Student: The target is the protein component of ribonuclease P from Hahella, and the binder is a nanobody.

Target sequence: MSTYEFPRSLRLLKPGDFRNVFEQAEYKAGHPALLLLARSNQCNCPRLGLVIAKRNVKLSTGRNRVKRIIRDRFRLQQHQLPPIDIVVIARRPLADIDNAELHQCMVKLLAKLSRQYESNPPDRSSSSTA

Starting nanobody: QVQLVESGGGLVQAGGSLRLSCAASGLTDDFYYMAWFRRAPGKEREFVAAILQLMPFPYYADSVKGRFTISRDHAKNTVSLQMNSLRPEDTAVYYCAALETIEFPRIYRAENFDYWGQGTRVTVSA

Here is the predicted structure of the unmutated complex.
């Protein structure tokens, strides 16, 4: 039975998880308001981390709203995403994007990451047959 | 226009400490790394330490790990290098540098950095 919950197992919680994506990003999807960086993981599921700096989204209510929308879109698409760690990074225009536009933006950006994964899958020590 | 201004260099005896600072202006968001490189007489610039401004992930050359600490003051757009347990081989001109990206580039190579300060001299006497 598929669920659409957002448990801790689908979250990047440690600074090292974020650092690994920044250092070893394999996939990237950009928009003027958002940047997504991603890296294949050893999990059987996608995972999400958010970097929504106060400098880019000034009001705490604004930060909470955009975080909720991004998490909701990820949660709803989790079964269509490959096993990648995704870091979503706010840019300044994010504060000005309405909810419908942010939902659509996330759909497009997540789809772009999925296509990149399918076109250039991770290096699994490709010597598995040797 | 991006400007980087170093300060804090000087003369110190081996085993001593110094703190370098670099003030950045002209960078409009946190989408960059700040780094320290150094050049000893007769040598090429070598990587010392770097830190991403968006999130404070520090990176160090093996030769300075455990002795040097890079940190940022996000509010002041400054980065600092605390140098402890200094050795004569740490003698060099230390340069602050910036690289506008949040992707993880080859931060160990000076030619990848877009902006440079004028340098501050550190001399460690035996």
């Amino acid at each position: 039975m598929s669920t659409y919950e957002f448990p801790r197992s689908l979250r990047l919680l440690k600074p090292g998880d974020f650092r690994n994506v920044f250092e070893q990003a394999e996939y990237k999807a950009g928009h003027p308001a958002l940047l997504l960086l991603a890296r294949s993981n050893q999990c059987n599921c996608p995972r999400l981390g958010l970097v929504i700096a106060k400098r880019n989204v000034k009001l705490s209510t604004g930060r909470n709203r955009v975080k909720r929308i991004i998490r909701d879109r990820f949660r709803l698409q989790q079964h269509q995403l490959p096993p990648i760690d995704i870091v979503v990074i706010a840019r300044r225009p994010l504060a000005d994007i309405d909810n419908a536009e942010l939902h659509q933006c996330m759909v497009k950006l997540l789809a772009k990451l999925s296509r990149q994964y399918e076109s250039n899958p991770p290096d699994r020590s490709s010597s598995s047959t040797a | 226009q991006v400007q980087l201004v170093e300060s804090g260099g000087g003369l110190v005896q081996a085993g001593g400490s110094l703190r370098l600072s670099c003030a950045a202006s002209g960078l409009t968001d946190d989408f960059y790394y700040m780094a320290w490189f150094r050049r000893a007489p007769g040598k090429e610039r070598e990587f010392v330490a770097a830190i991403l401004q968006l999130m404070p992930f520090p990176y160090y050359a093996d030769s300075v790990k455990g002795r040097f600490t890079i940190s940022r003051d996000h509010a002041k757009n400054t980065v600092s290098l605390q140098m402890n347990s200094l050795r004569p081989e740490d003698t060099a001109v230390y340069y602050c540098a910036a690289l506008e990206t949040i992707e993880f580039p080859r931060i160990y190579r000076a030619e990848n950095f877009d902006y440079w300060g004028q340098g501050t001299r550190v001399t460690v006497s035996a």

What is the site like?

Tutor: The target's helices and strands supply hydrophobic residues, including Phe18, Phe22, Leu35, Leu37, Val51 and Ile89. Its charged residues here include Arg19, Glu23, Lys28, Arg91 and Arg92. Numbering runs sequentially along each chain, with no antibody scheme. Every structure and binding effect we discuss is computed, not measured.

Student: With the starting design as the baseline, do M55V and F104N make a better or a worse binder?

Tutor: A far worse one, by prediction. In the baseline, CDR2's Met55 rests against target Phe18, Phe22 and Val51, and CDR3's Phe104 against target Glu23. The variant cannot be placed reliably. Both replacements are smaller and may lose packing, but their effects cannot be separated.

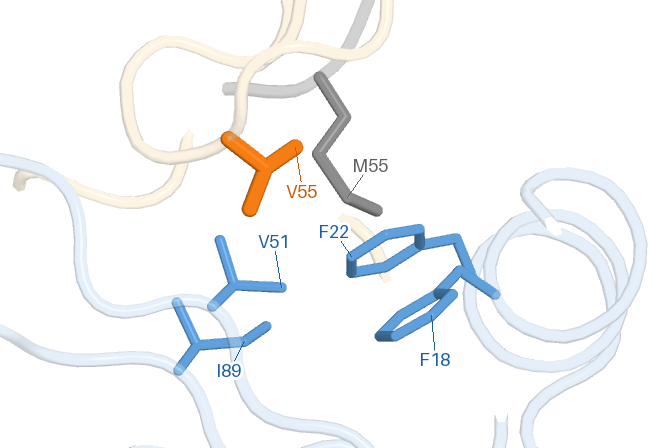
Binder edit M55V, with the old side chain gray, the new one orange, and target Phe18, Phe22, Val51 and Ile89 blue. These views use one predicted model apiece and draw its polar contacts as dashes; some don't hold up in repeat predictions, and the text doesn't count them.

Student: What are Y59E and F104Y likely to do to binding?

Tutor: Likely diminish it greatly. Binder Tyr59, in CDR2, and Phe104 both lie against target Glu23, and no dependable complex emerges once they change. A glutamate could repel Glu23, though the added hydroxyl at 104 may also matter.

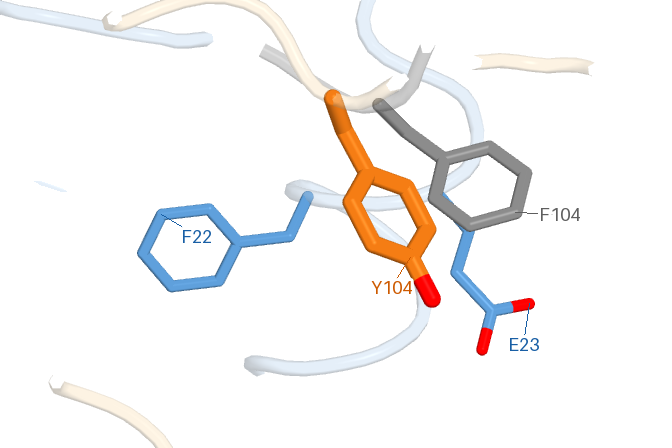
F104Y overlaid on the baseline pose, with target Phe22 and Glu23.

Student: What would you anticipate from E103W?

Tutor: A decline in predicted binding. CDR3's Glu103 forms a salt bridge with target Lys28. Tryptophan removes the charge and adds bulk, either of which could hurt, but its placement is uncertain.

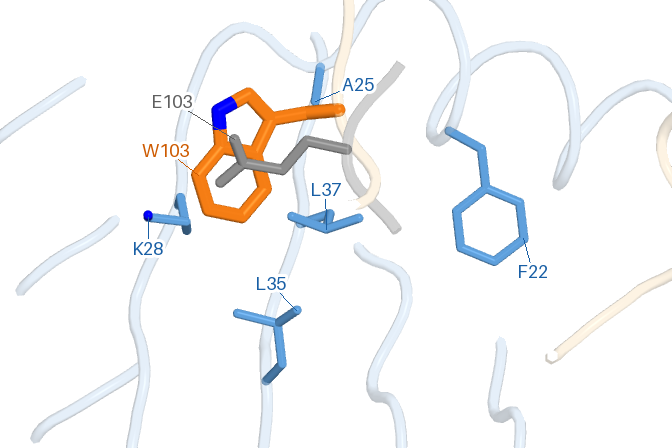
E103W with target Phe22, Lys28, Leu35 and Leu37.

Student: Do D30E and E103Y disrupt or promote association?

Tutor: They are predicted to disrupt it severely. CDR1's Asp30 pairs with target Arg55, as binder Glu103 does with target Lys28. The variant has no trustworthy pose. Tyrosine cannot keep the Lys28 salt bridge, while glutamate at 30 keeps its charge but may reach too far.

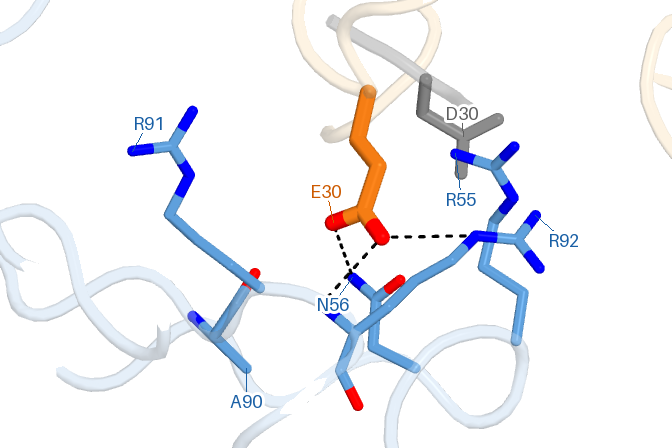
D30E with target Arg55, Asn56, Arg91 and Arg92.

Student: Is the variant with L54F and F57E stronger or weaker than the baseline?

Tutor: Much weaker, as modelled. In CDR2, Leu54 touches target Phe22, Val51 and Ile89, while Phe57 covers target Pro15, Phe18, Arg19 and Phe22. The new arrangement is unresolved, but crowding at 54 or a charge against that largely nonpolar surface could be responsible.

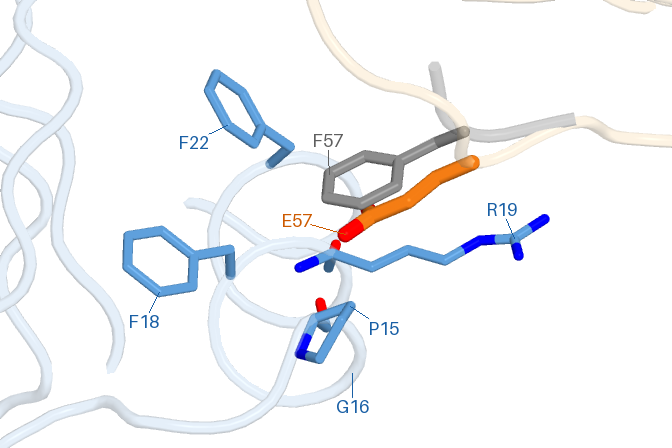
F57E overlaid on the baseline pose, with target Pro15, Phe18, Arg19 and Phe22.

Student: Can you assess whether F31I with F113Y makes a better or a worse binder?

Tutor: A better one, by prediction, and it becomes the baseline. CDR1's residue 31 shifts from target Ile89 to Leu35, while CDR3's residue 113 has no lasting target contact in either form. Binder Asp29 gains a salt bridge to target Arg91, and binder Asn77 a hydrogen bond to target Arg55, though binder Ile102 leaves Leu35. CDR1 may sit more comfortably, but neither edit earns the credit alone.

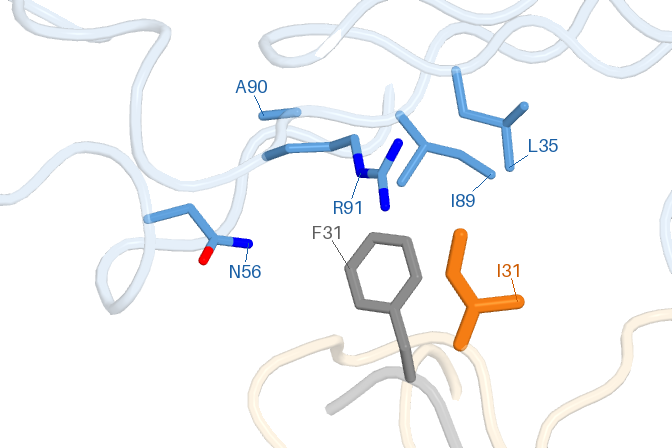
F31I with target Leu35, Ile89 and Arg91.

Student: What's M55R likely to do to binding?

Tutor: Likely diminish it sharply. Binder Met55 nestles among target Phe18, Phe22 and Val51, and the arginine variant finds no convincing placement. Burying a charge among those nonpolar side chains is probably costly.

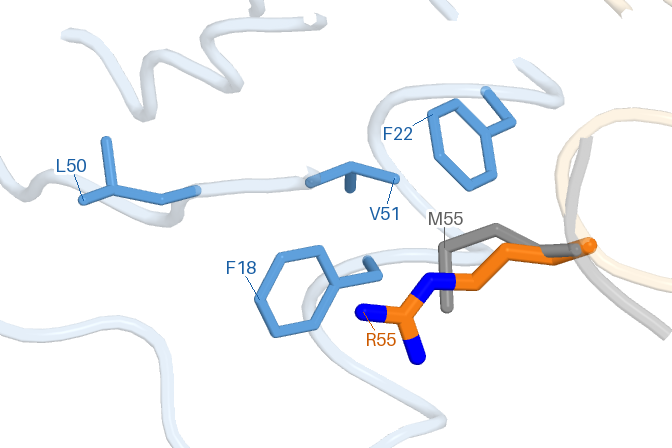
M55R with target Phe18, Phe22 and Val51.

Student: What outcome would you anticipate for L52G with I102V?

Tutor: A steep predicted decline. CDR2's Leu52 leans on target Phe22, and CDR3's Ile102 on target Leu37. The new contacts are uncertain, but both edits trim hydrophobic surface, and glycine may also loosen CDR2.

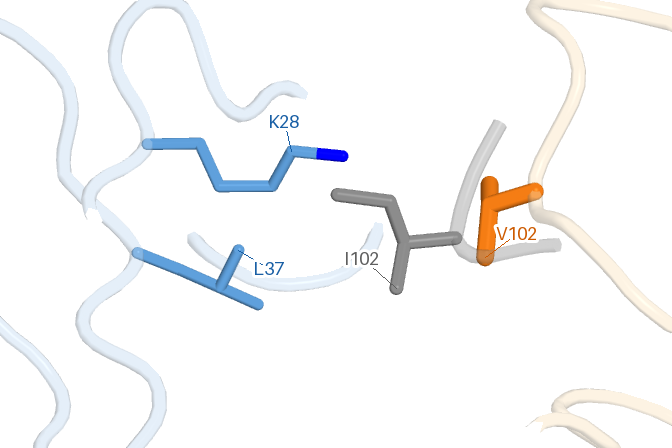
I102V overlaid on the baseline pose, with target Lys28 and Leu37.

Student: Do I31D and M55L disrupt or promote association?

Tutor: They are expected to disrupt it badly. Binder Ile31 touches target Leu35, and binder Met55 lies against target Phe18, Phe22 and Val51. No reliable pose remains. Aspartate is a poor partner for leucine, and branched Leu55 may fit less well than flexible methionine.

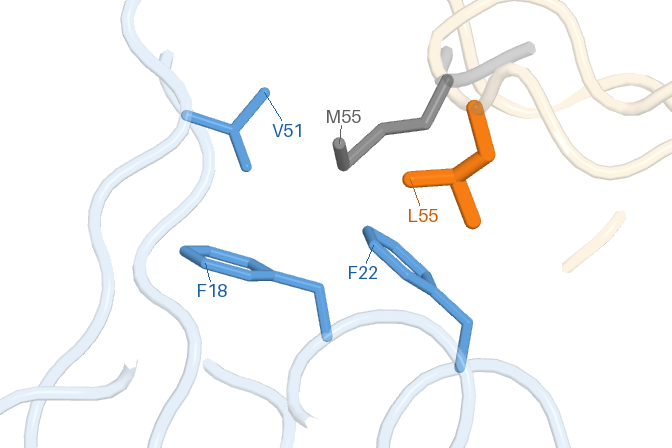
M55L overlaid on the baseline pose, with target Phe18, Phe22 and Val51.

Student: Is I31F with M55L stronger or weaker than the baseline?

Tutor: Weaker, as computed. Binder Phe31 keeps target Leu35 and adds Ile89 and Arg91, but binder Leu55 retains only target Val51, losing both phenylalanines. Binder Tyr59 also slips off target Arg19. This variant differs from the previous round's only at 31, so alongside Leu55 the predictions prefer phenylalanine there to aspartate.

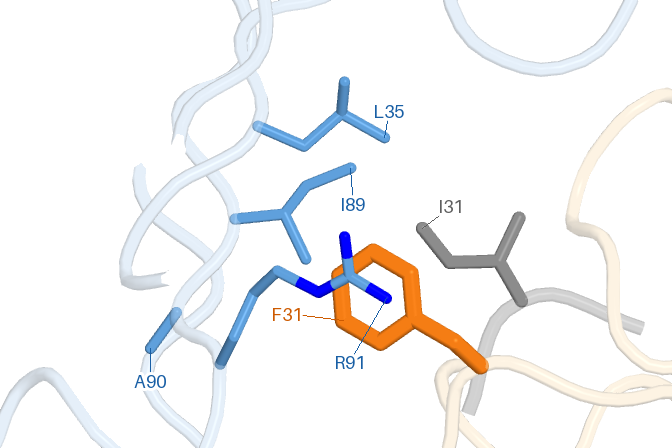
I31F with target Leu35, Ile89 and Arg91.

Student: Would D30N and F57L give a better or a worse binder?

Tutor: A worse one, by prediction. Binder Asn30 loses aspartate's salt bridge to target Arg55, while binder Leu57 keeps target Phe18, Arg19 and Phe22 and adds Pro15. Binder Asp29, Tyr59 and His74 lose polar links to target Arg91, Glu23 and Arg55 respectively, although binder Ile31 and Glu103 gain links to Arg55 and Lys28. The lost charge, the lost ring or both may be responsible.

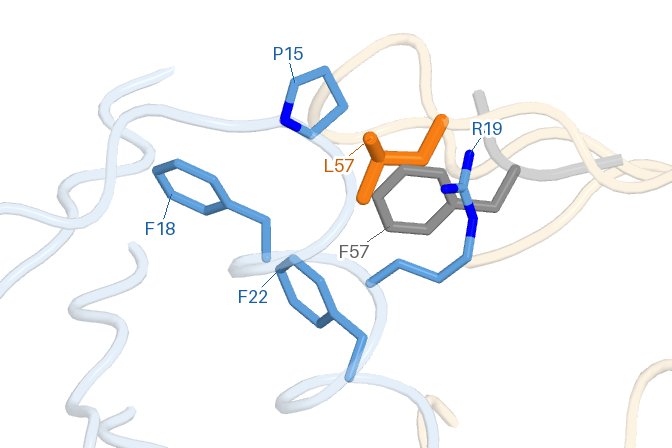
F57L with target Pro15, Phe18, Arg19 and Phe22.

Student: What's D29S likely to do?

Tutor: Likely diminish binding. CDR1's Asp29 forms a salt bridge with target Arg91, whereas serine makes no persistent contact. Framework His74 and Asn77 also lose their hydrogen bonds to target Arg55. Because this edit stands alone, it suggests that the acid helps anchor the binder beside these arginines.

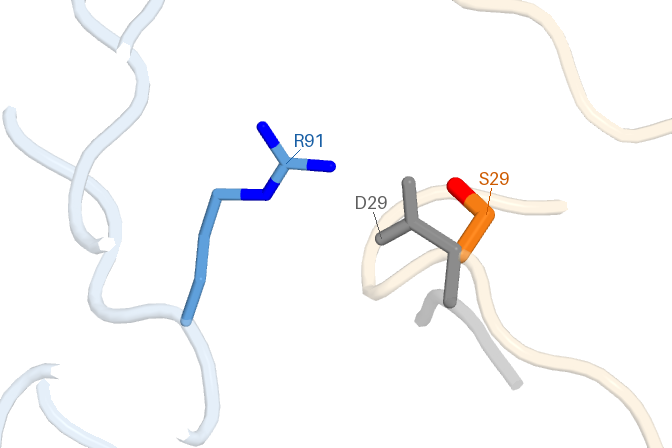
D29S with target Arg91.

Student: What would you anticipate from D30E with M55T?

Tutor: A large decline in modelled binding. Binder Asp30 pairs with target Arg55, and binder Met55 meets target Phe18, Phe22 and Val51. The variant's position is unclear. Short, polar threonine probably fills that space poorly, though the longer acid may contribute.

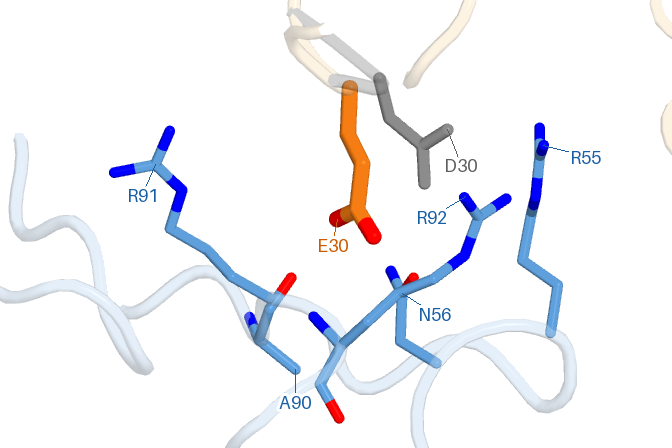
D30E overlaid on the baseline pose, with target Arg55, Asn56, Arg91 and Arg92.

Student: Does Q53L disrupt or promote association?

Tutor: It is predicted to promote it greatly, and this variant becomes the baseline. CDR2's Gln53 has no lasting target contact, and leucine only grazes target Arg55, so direct contact hardly explains the gain. Elsewhere, binder Asp29 switches from target Arg91 to Arg92, binder Asp30 moves its salt bridge from target Arg55 to Arg91, and binder His74 loses its backbone hydrogen bond to Arg55. Leucine may act by changing how the loops settle.

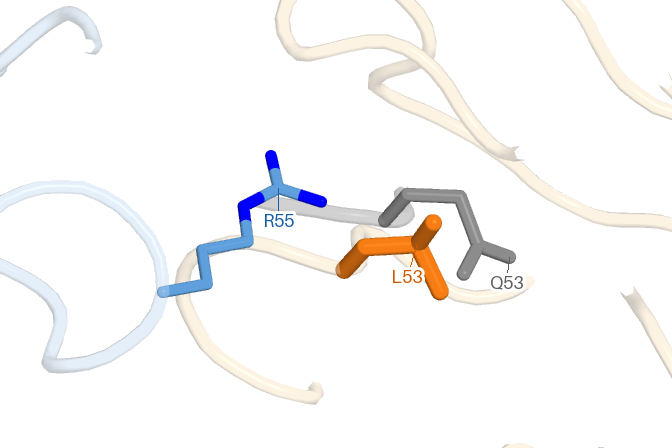
Q53L with target Arg55.

Student: Is P58S with I102F stronger or weaker than the baseline?

Tutor: Far weaker, by prediction. CDR2's Pro58 makes a backbone hydrogen bond to target Arg19, which serine merely brushes. Binder Phe102 keeps target Phe22, Leu35 and Leu37 and adds Ile89, but binder Leu54 loses Phe22 and Ile89, and binder Asp30 its bridge to target Arg91. The larger ring may displace Leu54, or losing proline may reshape CDR2.

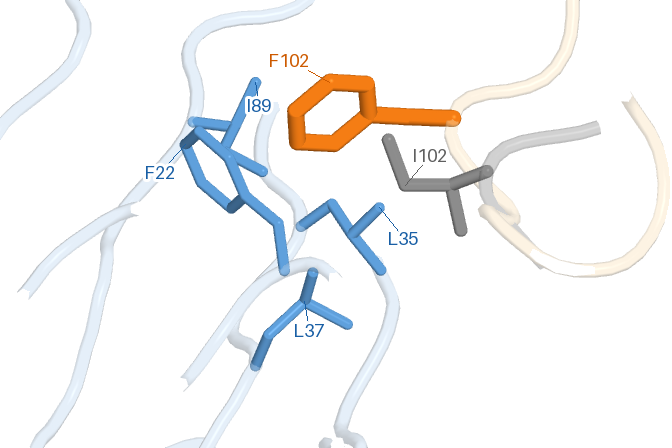
I102F with target Phe22, Leu35, Leu37 and Ile89.

Student: Does Y59L turn this into a better or a worse binder?

Tutor: A much worse one, as modelled. Binder Tyr59 lies against target Arg19 and Glu23 and hydrogen-bonds to the latter. The variant cannot be positioned with confidence. Leucine, like the earlier glutamate, lacks both ring and hydroxyl, so either feature could matter.

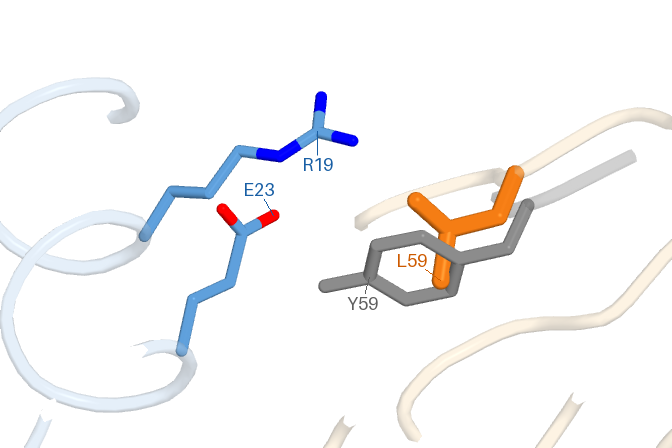
Y59L with target Arg19 and Glu23.

Student: What are P56G and T101G likely to do to binding?

Tutor: Likely enhance it, and both are carried forward. Neither CDR2's position 56 nor CDR3's position 101 holds a target contact before or after. Binder Phe57 loses target Phe22, while binder Pro58 and Tyr59 lose their hydrogen bond and packing, respectively, with target Arg19. The contacts do not explain the gain, though glycine might relieve loop strain.

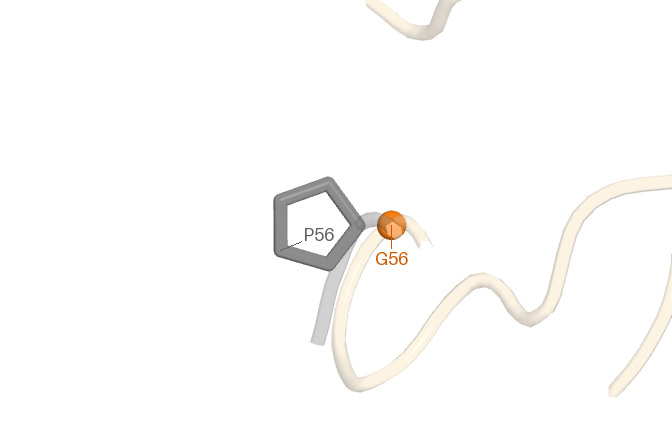
P56G, with no target residue near enough to be drawn.

Student: Which design ranks best overall?

Tutor: The one carrying F31I, Q53L, P56G, T101G and F113Y. It is predicted to bind far better than the start, with a confidently modelled interface.

Its sequence: QVQLVESGGGLVQAGGSLRLSCAASGLTDDIYYMAWFRRAPGKEREFVAAILLLMGFPYYADSVKGRFTISRDHAKNTVSLQMNSLRPEDTAVYYCAALEGIEFPRIYRAENYDYWGQGTRVTVSA

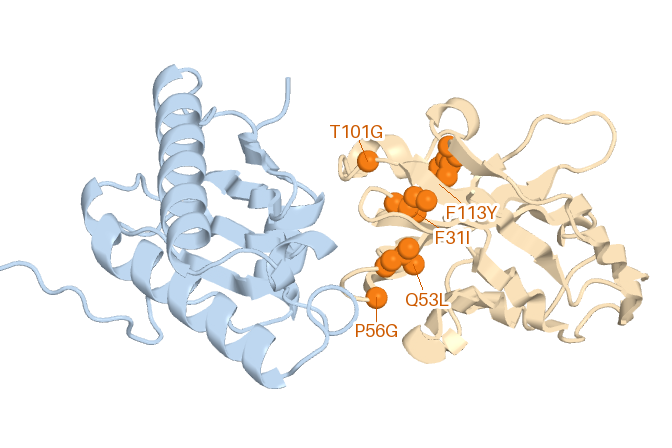
The whole final complex, with the target pale blue, the binder pale orange and side chains that differ from the start as orange spheres.

Student: What does this target want from a binder?

Tutor: The predictions favor a closely fitted hydrophobic center. Binder Leu52, Leu54, Met55 and Ile102 surround target Phe22 and between them reach Phe18, Leu35, Leu37, Val51 and Ile89. Binder Phe57 covers target Pro15, Phe18 and Arg19. Long, flexible, uncharged methionine seems to suit position 55: every variant replacing it ranks lower, although only arginine appears as a lone edit.

Around that center, they favor complementary polar groups: binder Asp29, Asp30 and Glu103 facing target Arg92, Arg91 and Lys28, and binder Tyr59 hydrogen-bonding to target Glu23, with binder Phe104 alongside. They also favor leucine at binder position 53 and the glycine pair at 56 and 101, despite little or no direct contact.

They argue against putting charges into the hydrophobic center, removing the surrounding acids or replacing Tyr59. Variants that shrink or enlarge the central side chains also fare poorly, though those edits come in pairs, so the fit of the whole interface appears to matter more than extra contacts at any one residue.